# Tuning an antibody against a DUF3870 protein

The target is a DUF3870 domain-containing protein from Bacillota, and the binder is an antibody Fv.

Target sequence: MIDNIADEIIVTGYAKLPSNITARKLYEVIAVALLVKTQTGEIIEADCTLSTNLAKKFTNDMLKGKCLSDIDDIEYTIDTAYFGSAKKAIKTAVQNCKKRFDSLMDDED

Starting antibody: VH: QVQLVQSGAEVKKPGSSVKVSCKASGGTLSNYYISWVRQAPGQGLEYLGWIYARYNTQKYNEKFKGRVTITADKSTSTAYMELSSLRSEDTAVYYCARSKDSSSSSFSDTDYWGQGTMVTVSS VL: DVVMTQSPLSLPVTLGQPASISCRSSQSLLNSSGDNHLYWFQQRPGQSPRRLIYKGSNRDSGVPDRFSGSGSGTDFTLKISRVEAEDVGVYYCMQSIRGLGTFGQGTKLEIK

Predicted complex (target, then binder):
Amino acid sequence: MIDNIADEIIVTGYAKLPSNITARKLYEVIAVALLVKTQTGEIIEADCTLSTNLAKKFTNDMLKGKCLSDIDDIEYTIDTAYFGSAKKAIKTAVQNCKKRFDSLMDDED
Amino acid sequence: QVQLVQSGAEVKKPGSSVKVSCKASGGTLSNYYISWVRQAPGQGLEYLGWIYARYNTQKYNEKFKGRVTITADKSTSTAYMELSSLRSEDTAVYYCARSKDSSSSSFSDTDYWGQGTMVTVSS
Amino acid sequence: DVVMTQSPLSLPVTLGQPASISCRSSQSLLNSSGDNHLYWFQQRPGQSPRRLIYKGSNRDSGVPDRFSGSGSGTDFTLKISRVEAEDVGVYYCMQSIRGLGTFGQGTKLEIK
Repeated sequence: MIDNIADEIIVTGYAKLPSNITARKLYEVIAVALLVKTQTGEIIEADCTLSTNLAKKFTNDMLKGKCLSDIDDIEYTIDTAYFGSAKKAIKTAVQNCKKRFDSLMDDED
Repeated sequence: QVQLVQSGAEVKKPGSSVKVSCKASGGTLSNYYISWVRQAPGQGLEYLGWIYARYNTQKYNEKFKGRVTITADKSTSTAYMELSSLRSEDTAVYYCARSKDSSSSSFSDTDYWGQGTMVTVSS
Repeated sequence: DVVMTQSPLSLPVTLGQPASISCRSSQSLLNSSGDNHLYWFQQRPGQSPRRLIYKGSNRDSGVPDRFSGSGSGTDFTLKISRVEAEDVGVYYCMQSIRGLGTFGQGTKLEIK
């Protein structure tokens, strides 16, 4: 038994969903959960709190196999493949996943 | 003050390989992108790829996919670029650069460049 | 592939006068977050390149304020308000919309 991080971990990130007129308010957020390889930042599986199973599946399909070190490619993929009102929120949530992942793996900094 | 010091000039025959080193002194490679860029004589800049050394993950320009390999040794703060199956058109100065800038990041950081390594490919 | 086209390729300028360099991309470099994935580099004679501008309009630390970047989407401009002797060199724009850079052809700035 050791103070070890598992070979695969879940990181989560949150972002506000857009609202055009209502106070979308503090209750409307999206969560993105990424199962990542600890050593490389490769995304093994992705999920989100969007309301449809299709959106959840598509989020996984977009992100699976990508690496958090190549965040620009991830963002480009979202920009060109997801044409829903949550696009910006998904991107921000993934960026927050990366920030959390980087902070956990960064003992020296 | 960070310095990137590259290995010396090389003369190579077509079909061979070259491996150029890029050592960071006064700093680290962790949490930085190490990019490789080349410049043929009298020509512009051409991007080869990068490594994010903390995770040992790379991205390559498709033009060079299969011929370029970028690696890093964190214990020596040294990145490497190896180009195989050399051709005369691979004659160029090869630069490494360290940066923290990401297209999604709002933080600003000064990039640092190596001095360049001339690789000449001739029969 | 994203093609970057610079103009002019050669730019003779009188000391103290303004200079303007144009860069056009074959695809929009503006993401949905409002960031332009466009960068400007300077390469002085005999030296390694140095980044001047990131994300279209932000100056790197230590870059004089006579350098400015503007534009969005497919059309970008680097301006030097008053050219100094030390500004001689070649200037490159670079896109990174997909995380890997592509440079323009370069613009050689000379003092006439």

Numbering is sequential along each chain. Antibody residues are marked VH or VL, and unmarked residues belong to the target.

At the outset, VH covers a loop carrying S69 and D70, along with the stretch from F101 to D106, where a helix ends. VL meets the helical residues Y76, D79 and K91. All structures and binding effects described here are predictions, not measurements. Each variant is built on, and compared with, the best design so far, called the incumbent.

## 1. VH R54L

VH R54, in CDR-H2, lies against M105 and D106, hydrogen bonding to the backbone of the former and forming a salt bridge with the latter. With leucine here, predicted binding shows a large gain, and the variant becomes the incumbent.

VH L54 rests on D102, M105 and D106, while VH Y52 gains hydrogen bonds to K98 and D102. A compact nonpolar side chain may let the loop settle against the helix, outweighing the lost salt bridge.

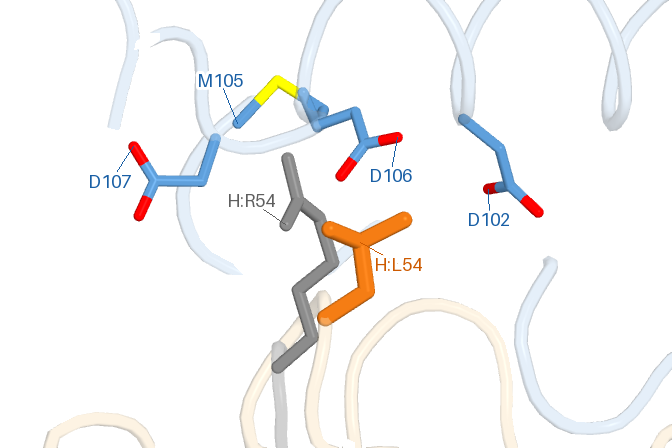
VH R54L, with the old side chain gray, the new one orange, and target residues D102, M105, D106 and D107 blue. Throughout, dashed lines are the polar contacts of just the one model drawn; only those that persist from model to model count as bonds in the text.

## 2. VH K100P

VH K100, in CDR-H3, has no lasting contact with the target. The computed binding outlook for proline is neutral, so the incumbent stays.

Proline makes no steady contact either, and VH D101 comes near the like-charged D102. The loop seems to tolerate the more rigid residue without profiting from it.

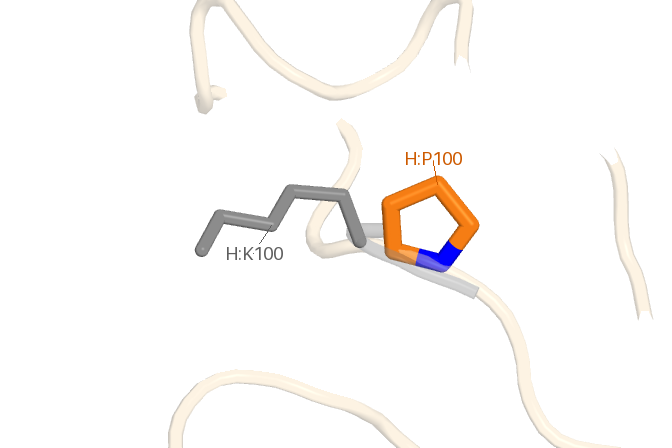
VH K100P, with no target residue near enough to draw.

## 3. VH L54W

Tryptophan replaces the leucine touching D102, M105 and D106. Against the incumbent, modelled binding is far weaker, and leucine stays.

VH W54 holds only M105, VH Y52 loses its bond to K98 and its packing on D102, and VH Y55 leaves G41. The bulky ring probably unseats its neighbours, so hydrophobicity alone is not enough.

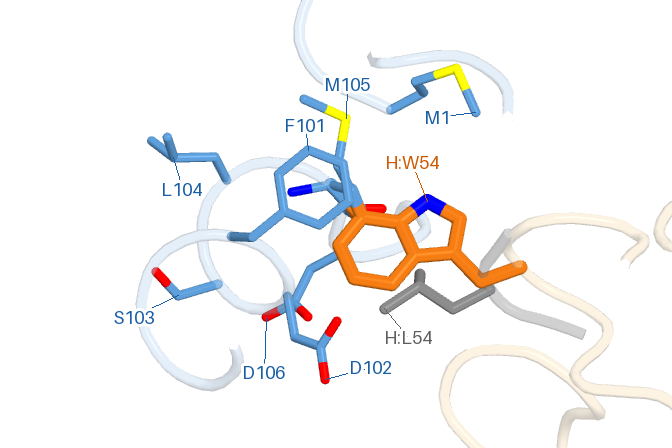
VH L54W beside the target stretch from F101 to D106.

## 4. VH Y52W

VH Y52 touches S69 and D102 and hydrogen bonds to K98 and D102. When it comes to tryptophan, predicted binding stays about where it was, and the edit is not kept.

VH W52 retains only S69, while VH Y55 gains contact with M105. An aromatic ring may matter more here than the tyrosine's hydrogen bonds.

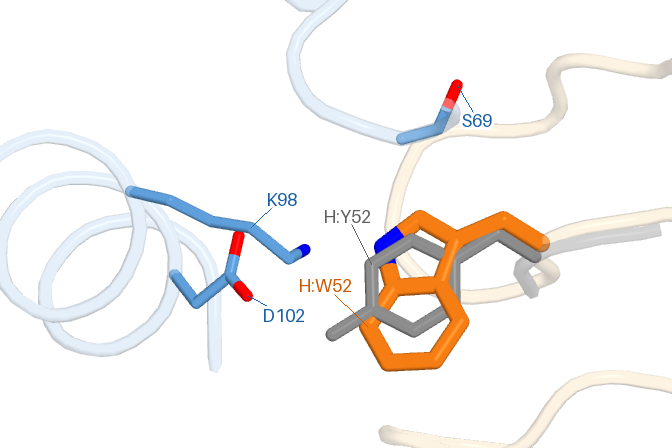
VH Y52W with target S69, K98 and D102.

## 5. VH N31R

VH N31, in CDR-H1, hydrogen bonds to D106. Owing to the arginine, the complex is predicted to strengthen, and the new incumbent carries VH N31R/R54L.

VH R31 forms a salt bridge with D106 and lies along both D102 and D106. A long, positive side chain plausibly suits this acidic patch through reach as well as charge.

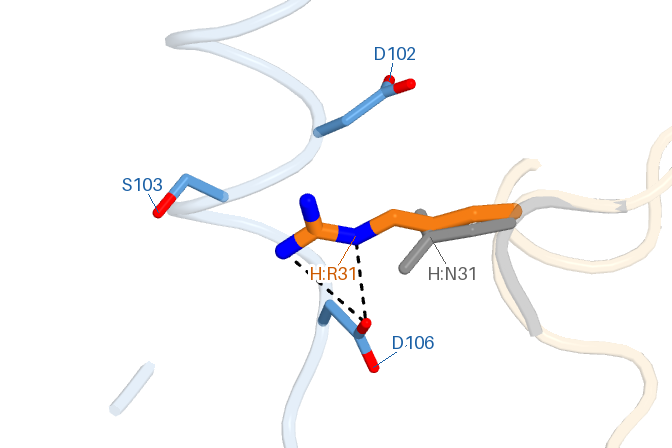
VH N31R with target D102, S103 and D106.

## 6. VH Y55W

VH Y55 nestles among T40, G41, C67, L68, S69, F101 and D102, hydrogen bonding to the last. For the tryptophan variant, the computed result is a large loss in binding, so tyrosine stays.

VH W55 keeps F101 and D102 and reaches T38 and M105, but gives up T40, G41 and C67 through S69. The larger ring apparently cannot occupy the niche between these loops and the helix.

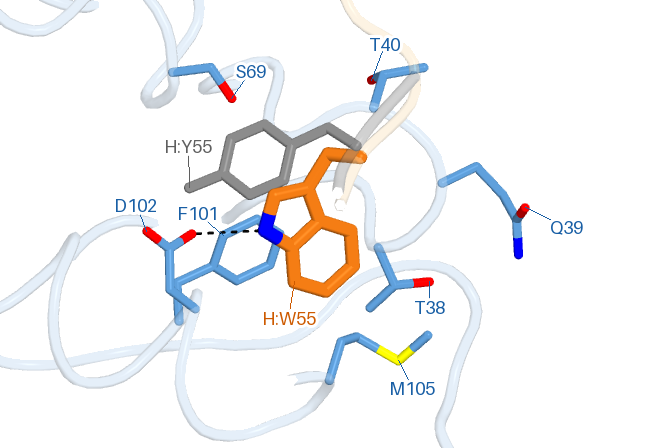
VH Y55W among target T38, T40, S69, F101, D102 and M105.

## 7. VH D111M

VH D111, in CDR-H3, does not steadily engage the target. The predicted outlook for methionine is neutral, leaving the incumbent in place.

Methionine finds no partner either. Removing a negative charge away from the contact surface seems to offer little, even against an acidic site.

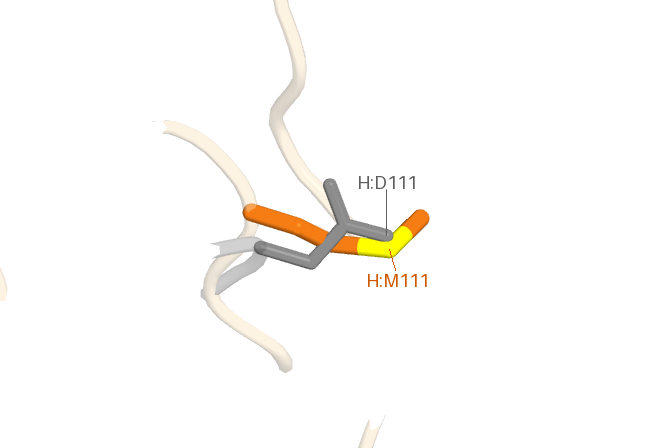
VH D111M, with no target residue within drawing range.

## 8. VH T28H

VH T28, in CDR-H1, only grazes E108. Compared with the incumbent, the histidine variant is modelled as equivalent and is set aside.

Histidine also just brushes E108, and VH D101 loses contact with I71. The edited position is probably too peripheral to matter much.

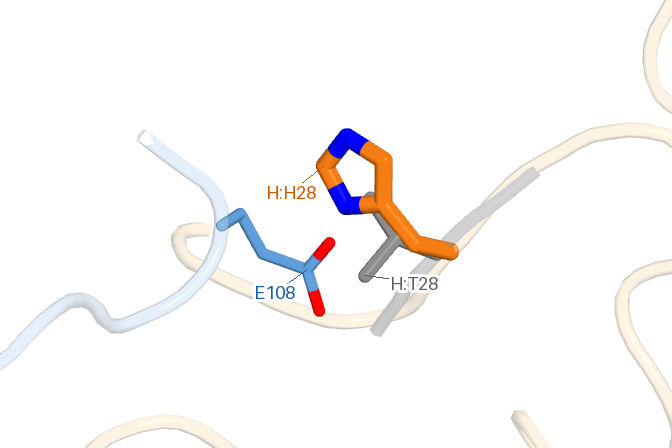
VH T28H near target E108.

## 9. VH Y33E

VH Y33 leans on S69 and hydrogen bonds to its backbone. With glutamate, predicted binding gets worse, and the incumbent stands.

VH E33 hardly reaches S69. CDR-H3 contacts also change: VH K100 gains a salt bridge with D72, but VH D101 loses I71 and K98, and VH S102 loses its bond to D72. The new pairing apparently cannot offset these losses and the missing ring.

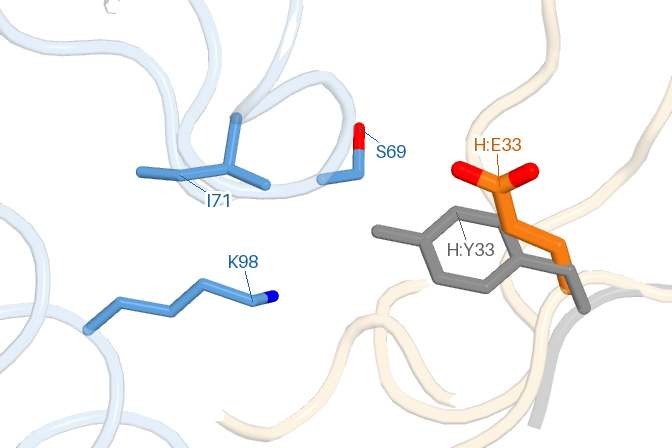
VH Y33E with target S69, I71 and K98.

## 10. VH Y33Q

Glutamine now replaces the same tyrosine at S69. With this edit, the modelled complex weakens sharply, and tyrosine is retained.

VH Q33 has no stable contact, and VH W50 loses S69, VH R31 loses D102, and VH Y52 loses K98. Since a neutral replacement also suffers, the likely common cause is loss of the tyrosine's packing and hydrogen bond, more than charge.

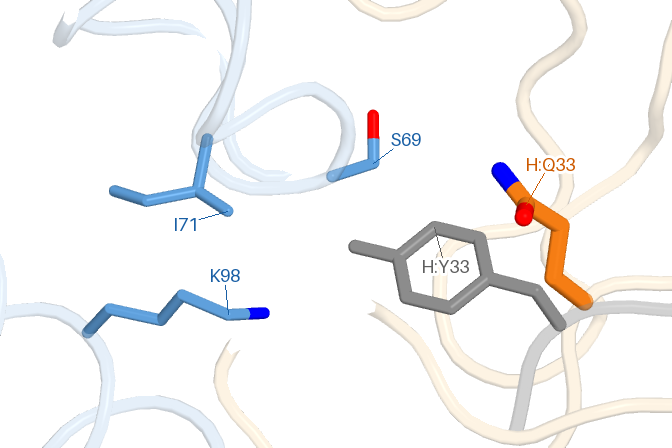
VH Y33Q with target S69, I71 and K98.

## 11. VL R98M

VL R98, in CDR-L3, rests against Y76. Predicted binding for the methionine variant comes out level with the incumbent, which stays.

VL M98 still covers Y76, although VH D101 loses I71 and K98. The contact with Y76 seems to need no positive charge.

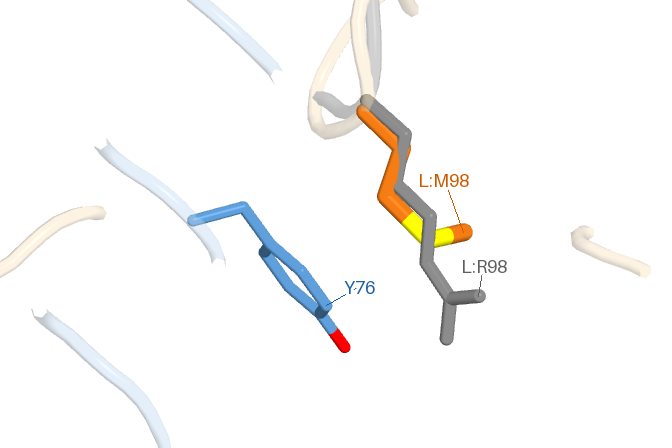
VL R98M against target Y76.

## 12. VH L54R

Arginine returns in place of the leucine on D102, M105 and D106, this time alongside VH R31. The computed outlook is strongly negative, and leucine remains.

VH R54 bonds to the M105 backbone and forms a salt bridge with D107, but VH R31 loses D102, VH W50 loses S69, and VH Y52 loses K98. As with tryptophan, a large side chain here appears to cost its neighbours more than it contributes.

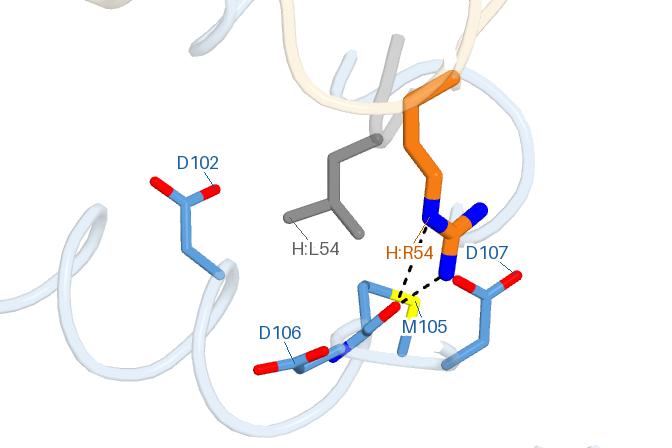
VH L54R with target D102, M105, D106 and D107.

## 13. VH S102R

VH S102, in CDR-H3, hydrogen bonds to D72. Arginine versus the incumbent is a predicted tie, so serine is kept.

VH R102 only skims D72 and forms no salt bridge. Placing opposite charges near each other does not ensure that they pair.

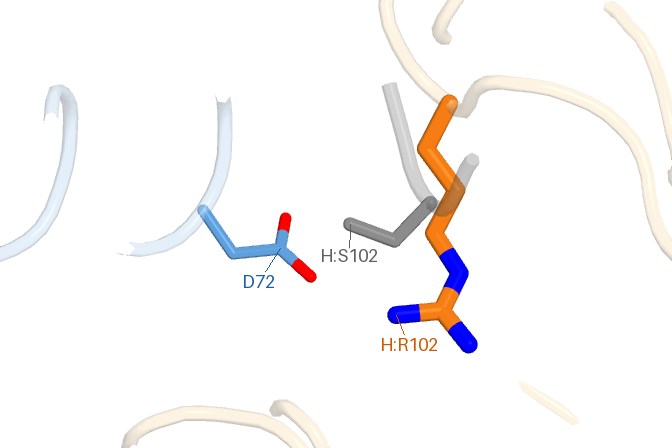
VH S102R near target D72.

## 14. VL R98K

Lysine replaces the arginine lying on Y76. Here, expected binding holds steady, and the incumbent is unchanged.

VL K98 preserves that contact. Arginine, methionine and lysine all serve, which suggests that a long, flexible side chain against the ring is sufficient.

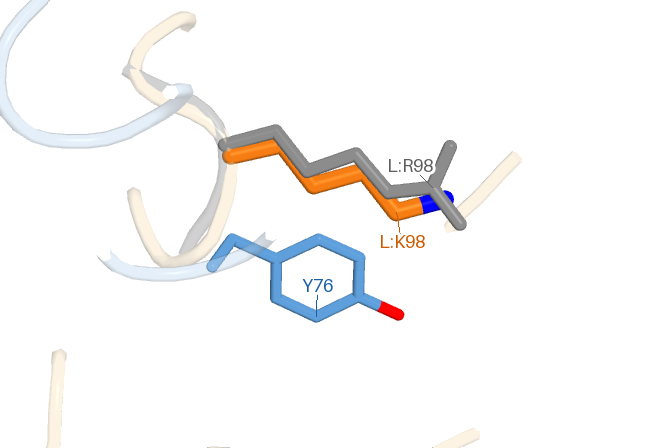
VL R98K against target Y76.

## 15. VH T57M

VH T57, in CDR-H2, touches T40 and C67 and hydrogen bonds to S69. Owing to the methionine, the complex is predicted to weaken, and the edit is dropped.

VH M57 keeps T40 and C67 but lacks a hydroxyl for S69, and VH D101 slips off I71. The missing hydrogen bond is the simplest explanation.

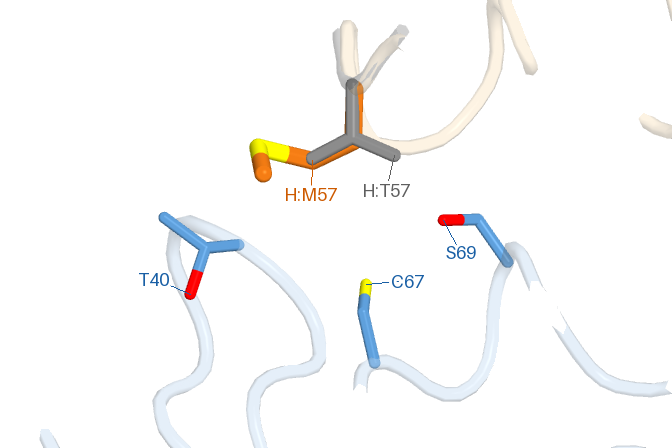
VH T57M with target T40, C67 and S69.

## 16. VL S32G

VL S32, in CDR-L1, hydrogen bonds to D79 and K91 through its side chain, and to D79 through its backbone. For glycine, computed binding is on a par with the incumbent, so serine stays.

Only the backbone bond survives, and VL Q27 loses its bond to Y76. These polar contacts may add little because water can substitute for them.

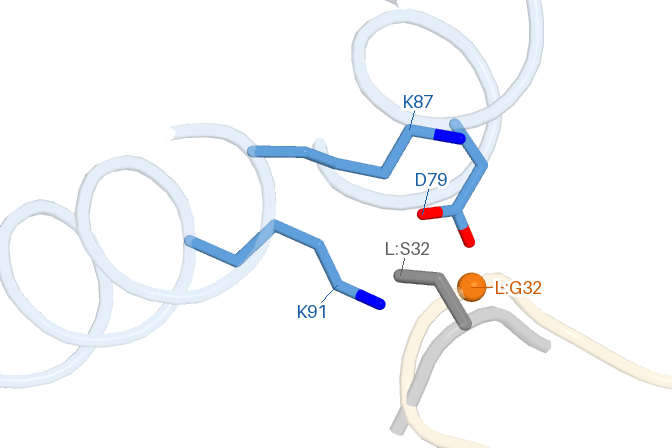
VL S32G with target D79, K87 and K91.

## 17. VH Y52R

Arginine replaces the tyrosine that touches S69 and bonds to K98 and D102. The predicted binding outlook is strongly negative, and the incumbent holds.

VH R52 keeps S69 but puts its positive charge near K98, while VH Y33 and VH W50 lose their packing on S69 and VH Y55 leaves C67. Tryptophan shed the same hydrogen bonds without a clear penalty, so repulsion and the missing aromatic ring are likelier causes.

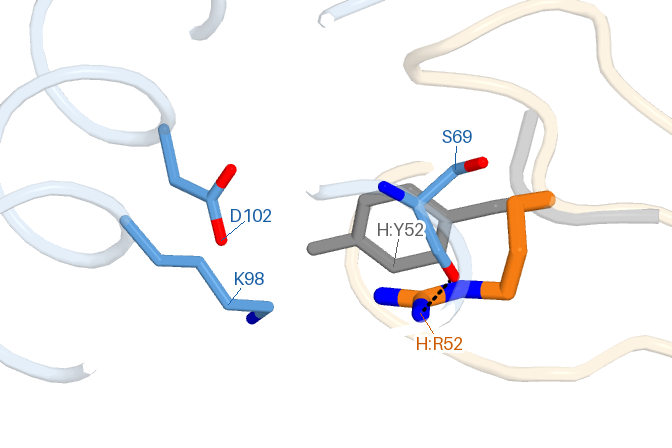
VH Y52R with target S69, K98 and D102.

## The resulting design and what the target favors

The best design overall is VH N31R/R54L. It is predicted to bind far better than the starting antibody, with moderate confidence in the modelled interface.

Final antibody: VH: QVQLVQSGAEVKKPGSSVKVSCKASGGTLSRYYISWVRQAPGQGLEYLGWIYALYNTQKYNEKFKGRVTITADKSTSTAYMELSSLRSEDTAVYYCARSKDSSSSSFSDTDYWGQGTMVTVSS VL: DVVMTQSPLSLPVTLGQPASISCRSSQSLLNSSGDNHLYWFQQRPGQSPRRLIYKGSNRDSGVPDRFSGSGSGTDFTLKISRVEAEDVGVYYCMQSIRGLGTFGQGTKLEIK

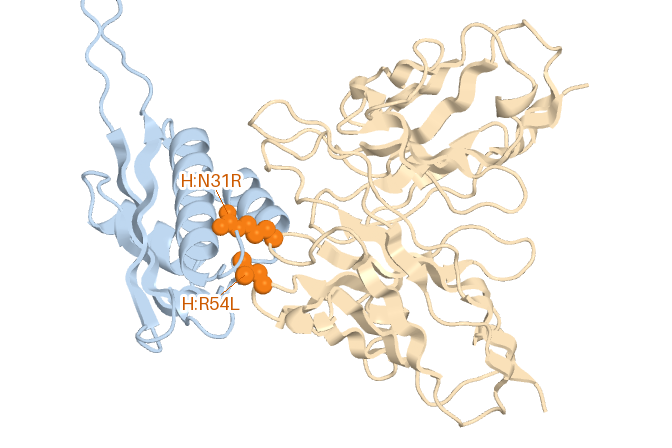
The final complex, with the target pale blue, the antibody pale orange, and the side chains from VH N31R/R54L as orange spheres.

In these predictions, CDR-H1 and CDR-H2 carry the interface. At the acidic helix end, the models favor a long, positive side chain at VH 31 and a compact, nonpolar leucine at VH 54. Around the S69 loop, they favor tyrosine at VH 33 and VH 55, an aromatic ring at VH 52, and the small, hydroxyl-bearing threonine at VH 57.

The predictions argue against extra bulk at VH 54 or VH 55, positive charge at VH 52 beside target K98, and giving up the hydrogen bonds to S69. Edits tried at VH 28, in CDR-H3 and in VL leave computed binding about the same. Above all, the models favor side chains that fit while preserving their neighbours' contacts, even at the price of a salt bridge.